Side-chain edits in a nanobody against a DUF2283 domain-containing protein

The target was a DUF2283 domain-containing protein from unclassified Spirochaetota.

Target sequence: MKNLIIRDDQISLDFAVIEGEDFNSLIYAEQKGVGQNIDAMDEKGNTLTLRIDSIIDGRMVVQITEMIPPAKKPRA

Starting nanobody, numbered sequentially along the chain: QVQLVESGGGLVQAGGSLRLSCAASGSTGIIRLTGWYRQAPGKQRELVAAILYGMPPLYADSVKGRFTLSRDNAKNTVYLQMNSLKPEDTAVYYCNVRTLNQYWGQGTQVTVSS

The predicted pose of the binder on its target:
């Protein structure tokens, strides 16, 4: 999945739950498994690195291991 | 600095019930995730049920409707109520607690006879 967006309602602290079409794509198309990393973004434009923590039938729990905000800094 | 004490396992006939407990002692801070995993001989450890901070519990399809995960925050204790047990539920059950660190219980055996 190259354009995975994690919504705020999927996030609990530094964990997130992925389900539905995104889950199916990760498991069946990309054949991802526990311990592997996934690139994603959140709704605020942060770049996320997600590590698959556990898979529980049609859903996965991932840990947000890196969050990089959008590159722009405020200018005076 | 967190110790987990699991209890409630044992031998039960198919169709029976057990309630597993996982009591956390020590300074836990915010508990980000609590879950129960199980591992049958020769199989990989699998997540059975989990509760993330601020979210409804998640269950494996194989246990949905039969197992109920609950938490008593005042006692720092998580329970797994297991009803309608099947021989396929036979495994060592492990409590997992995620704070800033990850903690595992020692495991409790659940054996369901036919």
């Amino acid at each position: 999945m190259k354009n995975l967006i994690i919504r705020d309602d999927q996030i609990s602290l530094d964990f997130a739950v992925i389900e539905g079409e995104d889950f199916n794509s990760l498991i069946y198309a990309e054949q991802k498994g526990v311990g592997q990393n996934i690139d994603a973004m959140d709704e605020k434009g942060n770049t996320l690195t997600l590590r698959i923590d556990s898979i529980i039938d049609g859903r996965m729990v991932v840990q947000i291991t890196e969050m990089i905000p959008p590159a722009k800094k405020p200018r005076a | 600095q967190v110790q987990l004490v699991e209890s409630g396992g044992g031998l039960v006939q198919a169709g029976g019930s057990l309630r597993l407990s996982c009591a956390a002692s020590g300074s836990t801070g915010i508990i980000r995730l609590t879950g129960w995993y199980r591992q049958a001989p020769g199989k990989q450890r699998e997540l059975v049920a989990a509760i993330l901070y601020g979210m409804p519990p998640l269950y494996a399809d194989s246990v949905k409707g039969r197992f109920t995960l609950s938490r008593d925050n005042a006692k720092n204790t998580v329970y797994l109520q297991m009803n309608s047990l099947k021989p396929e539920d036979t495994a060592v059950y492990y409590c997992n607690v995620r704070t800033l660190n990850q903690y595992w219980g020692q495991g409790t055996q659940v054996t369901v006879s036919s």

All structures and binding outcomes here are computed predictions, with no experimental measurements behind them.

1. After Y53W, the binder was predicted to bind more tightly, and this variant became the baseline. In CDR2, tryptophan kept both the tyrosine's backbone hydrogen bond to target S12 and its packing against target L13. The partners were unchanged, but the larger indole ring may have covered that loop leucine more fully.

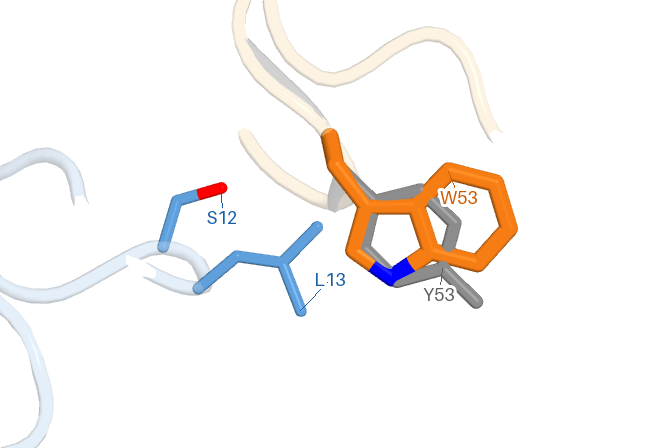
Y53W beside target S12 and L13, with the old side chain in gray, the new one in orange and the target's residues in blue. These views use one predicted model apiece and draw its polar contacts as dashes; the description keeps to bonds found in a majority of the models.

2. Under Y59V, predicted affinity for the target went up, and the edit was carried forward. This CDR2 position made a backbone hydrogen bond to target R59 both before and after. The tyrosine ring was evidently dispensable, though the contacts did not explain why valine did better.

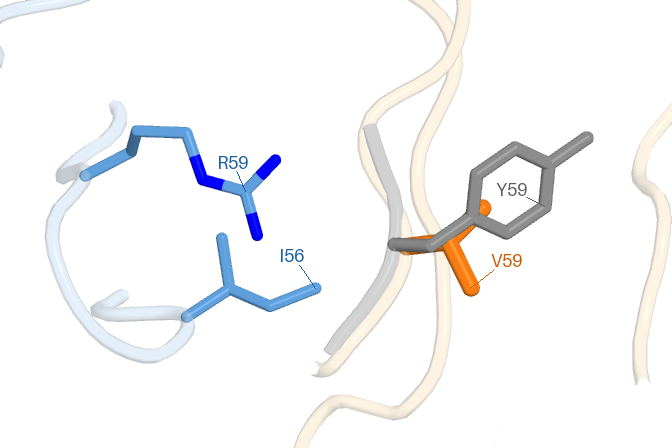
Y59V with target I56 and R59.

3. With R98N, the computed affinity fell. In CDR3, the arginine had packed against target F15 and formed a salt bridge with target D53. Asparagine still touched the phenylalanine but, being short and neutral, could not replace the ion pair, which was probably the cost.

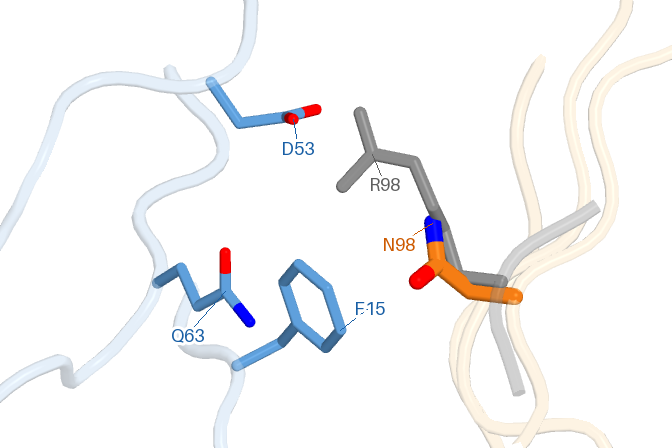
R98N with target F15, D53 and Q63.

4. After L52W, modelled binding was far weaker. In the baseline, this CDR2 leucine nestled against target S12, F15, V17 and V61, a largely hydrophobic patch. The variant had no reliable docked position, so its contacts could not be read, but an indole may simply have been too large for that space.

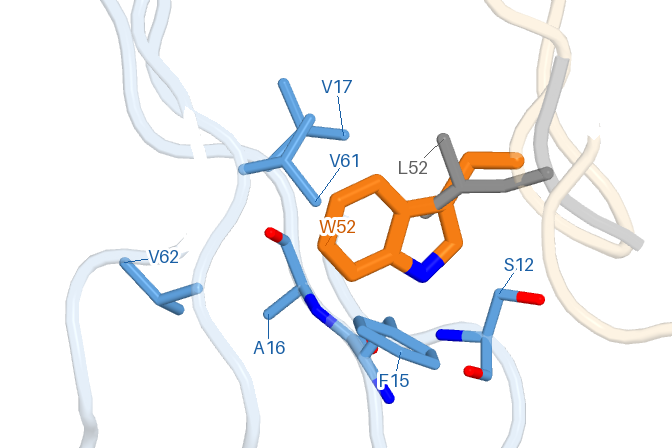
L52W laid onto the earlier design's pose, with target S12, F15, A16, V17 and V61.

5. Under L52S and M55F together, predicted affinity dropped steeply, and no convincing complex emerged. Serine removed most of the greasy side chain at binder position 52, while phenylalanine put a rigid ring where a flexible CDR2 methionine had lain along target Q10, S12 and V17. Either change could have been responsible.

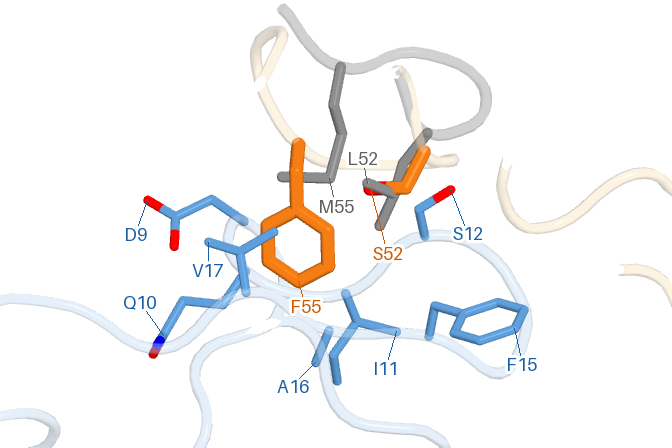
L52S and M55F laid onto the earlier design's pose, with target residues including Q10, S12, F15 and V17.

6. With L58V, the expected affinity fell sharply, and the binder's placement became uncertain. The baseline's CDR2 leucine rested on target V17 and I56, both strand residues. Valine is also hydrophobic, but it is shorter and branches closer to the backbone, so it may have failed to span them.

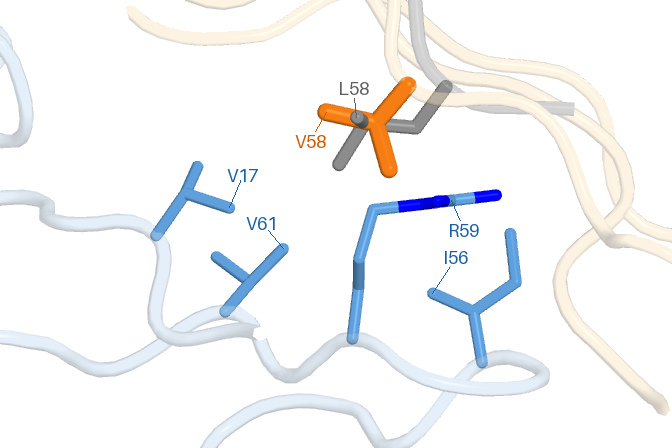
L58V with target V17, I56, R59 and V61.

7. After L52I and R98M, the binder was predicted to bind much more loosely and had no dependable pose. Isoleucine kept the volume of binder L52 but changed its branching against the patch around target F15 and V17. Methionine removed the charge that had paired with target D53. Since both came together, this did not show whether isoleucine alone would be tolerated.

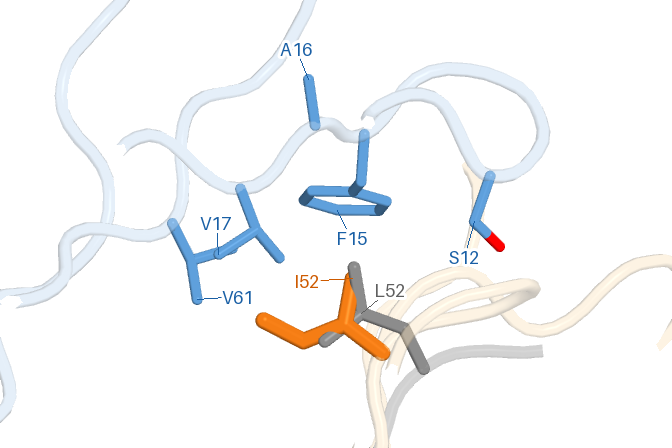
L52I laid onto the earlier design's pose, with target S12, F15, A16, V17 and V61.

8. Under L33I, computed affinity went down a long way. The CDR1 leucine had packed on target F15, and the isoleucine variant could not be placed with any certainty. The two residues are isomers, so the result pointed to shape, either in the fit against the ring or in the local conformation of the binder.

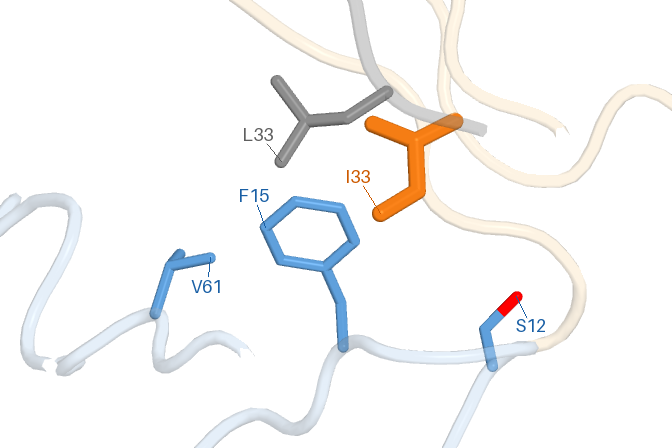
L33I with target S12, F15 and V61.

9. With R98I, the predicted affinity fell heavily. Like asparagine earlier, isoleucine kept contact with target F15 and lost the salt bridge to target D53. A hydrophobic side chain was thus no substitute for the charge. It fared worse than asparagine, perhaps because it offered the nearby aspartate nothing polar at all.

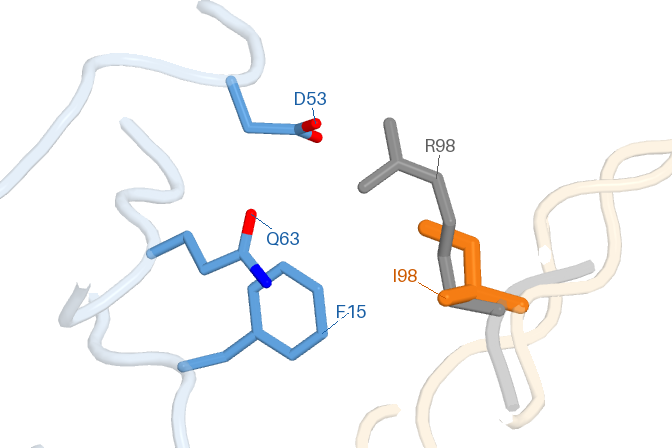
R98I with target F15, D53 and Q63.

10. After L33F, binding was expected to be far looser. Phenylalanine still packed against target F15, as the leucine had, so no lost contact accounted for the drop. Taken with L33I, it suggested that this spot needed the particular size and shape of leucine, with no advantage in pairing aromatic rings.

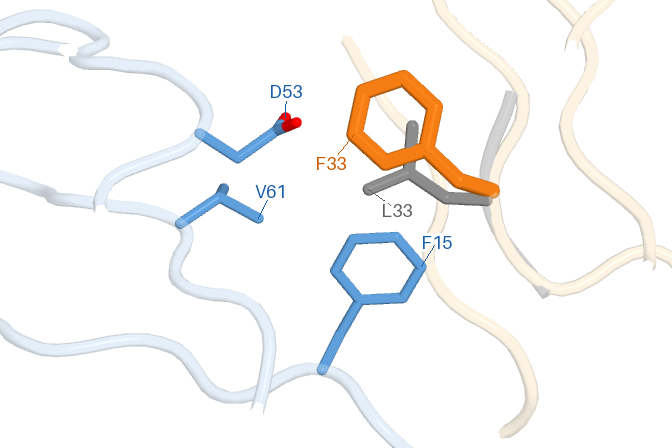
L33F with target F15, D53 and V61.

11. Under L58W, modelled affinity declined steeply, leaving no trustworthy binding mode. Tryptophan may have crowded target V17 and I56, where the leucine had sat. With both a smaller and a larger hydrophobic residue faring badly here, a close steric fit seemed the likeliest requirement.

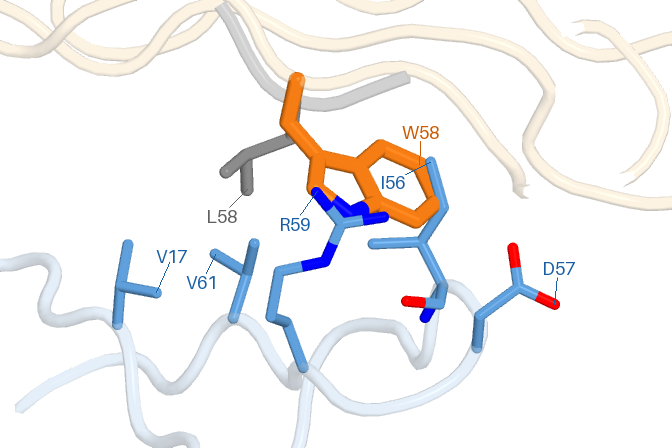
L58W laid onto the earlier design's pose, with target V17, I56, D57, R59 and V61.

12. With M55R, the predicted affinity fell a long way, and the complex could not be modelled convincingly. The methionine had packed against target Q10, S12 and V17. Arginine is flexible too, but it is longer and charged, and none of those neighbours could have compensated for burying a positive charge.

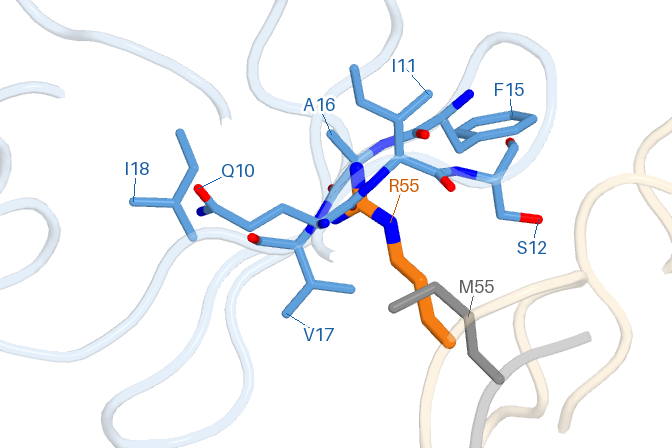
M55R laid onto the earlier design's pose, with target residues including Q10, S12 and V17.

13. After W53S, the binder was predicted to bind more loosely. Serine preserved the backbone hydrogen bond to target S12 but no longer packed on target L13. That separated the two roles of this position and, together with Y53W, suggested that a large side chain over the leucine added something beyond the hydrogen bond.

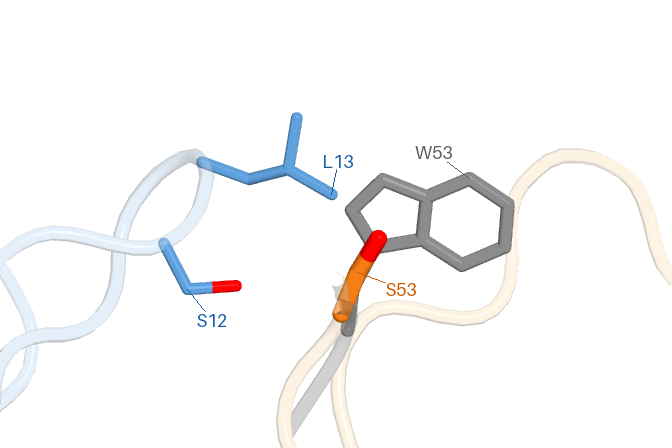
W53S with target S12 and L13.

14. Under L33F and W53F, computed affinity went down sharply. Binder F33 still met target F15, and binder F53 kept the hydrogen bond to target S12 and the packing on target L13. Elsewhere, binder L58 lost target V17 and framework L47 picked up target S54, hinting at a shift in how the binder sat. L33F alone had already been very costly, so little could be concluded about W53F.

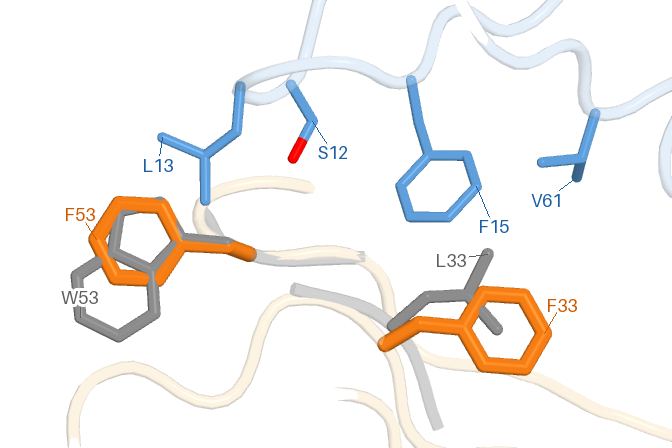
L33F and W53F with target S12, L13, F15 and V61.

15. With N101R, the expected affinity fell markedly. Neither the asparagine nor the arginine at this CDR3 position made a persistent contact with the target, so the interface offered no explanation for so large a loss. An indirect effect on the loop, which also carries binder R98, was one possibility.

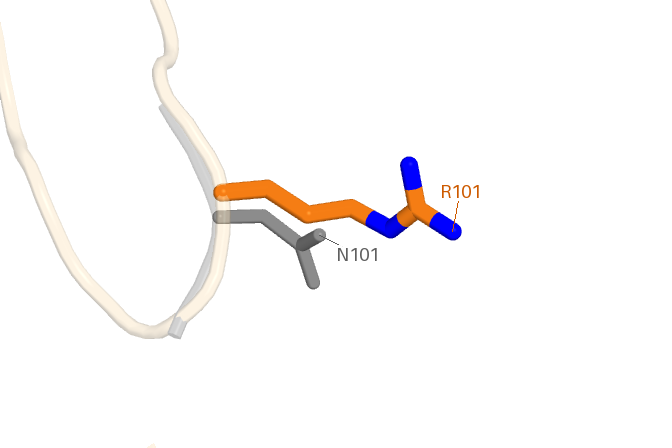
N101R, with no target residue close enough to be drawn.

16. After M55N and R98F, predicted binding was much weaker, with no credible docked arrangement. Asparagine put a short polar group where methionine had reached target Q10, S12 and V17, and phenylalanine could not form the salt bridge to target D53. The loss fitted earlier results at both positions but could not be divided between them.

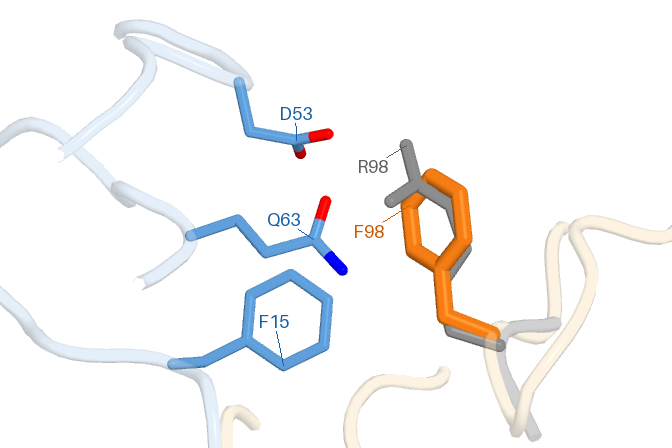
R98F laid onto the earlier design's pose, with target F15, D53 and Q63.

17. Under L58F and R98L, modelled affinity dropped steeply, and the binder found no well-defined position. Phenylalanine added bulk where leucine had fitted against target V17 and I56, while the new leucine at binder position 98 removed the charge facing target D53. Both changes were plausibly harmful, though neither was tested alone.

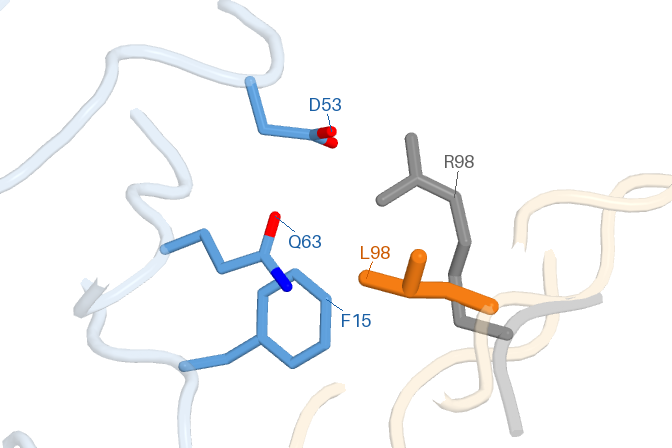
R98L laid onto the earlier design's pose, with target F15, D53 and Q63.

18. With P56K and V59L, the predicted affinity rose, and both CDR2 edits were kept. Binder position 56 had no lasting target contact as either proline or lysine, and binder L59 made the same backbone hydrogen bond to target R59 as the valine. The contacts left the gain unexplained, and neither edit could be credited on its own.

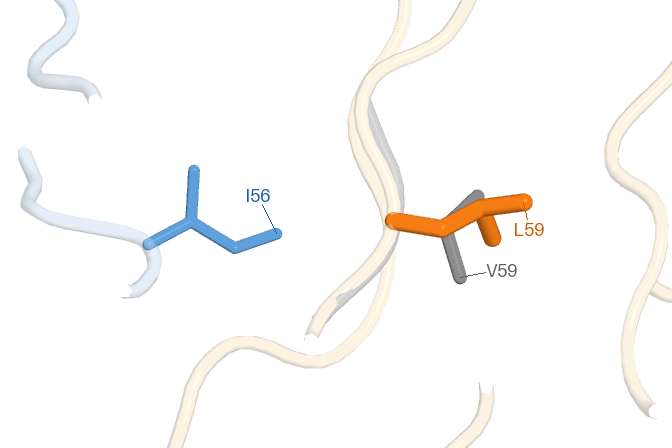
V59L with target I56.

That last variant was the best overall, differing from the start by Y53W, P56K and Y59L. It was predicted to bind far better than the starting nanobody, although its modelled interface was only moderately certain.

Final sequence: QVQLVESGGGLVQAGGSLRLSCAASGSTGIIRLTGWYRQAPGKQRELVAAILWGMKPLLADSVKGRFTLSRDNAKNTVYLQMNSLKPEDTAVYYCNVRTLNQYWGQGTQVTVSS

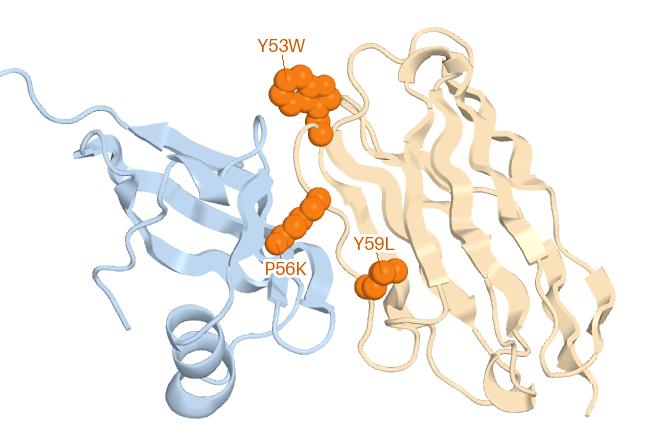
The whole final complex, with the target in pale blue, the binder in pale orange and the side chains that differ from the start as orange spheres.

For this target, the predictions favor a closely fitted aliphatic surface against the strand residues F15, V17, I56 and V61. Binder L33, L52 and L58 supplied much of it, with the flexible, uncharged M55 lying along target Q10, S12 and V17. Every variant that altered any of these binder positions did far worse, even the conservative L33I and L58V.

Around that core, the predictions favor a large aromatic residue at binder position 53 to cover target L13, with tryptophan the best of those tried, and arginine at binder position 98 to pair with target D53 while touching target F15. Binder position 59 kept its backbone hydrogen bond to target R59 with each side chain tried, and the better designs had an aliphatic residue there. Binder R32 formed a salt bridge with target D14, framework L47 and A60 packed on target I56, and binder D61 made a backbone hydrogen bond to target D57 despite their like charges, but none of these was varied.

The predictions argue against resizing or rebranching the core leucines, putting arginine at binder position 55, or giving up the charge at binder position 98. They also warn against assuming that a residue outside the interface is free to change, as N101R illustrated.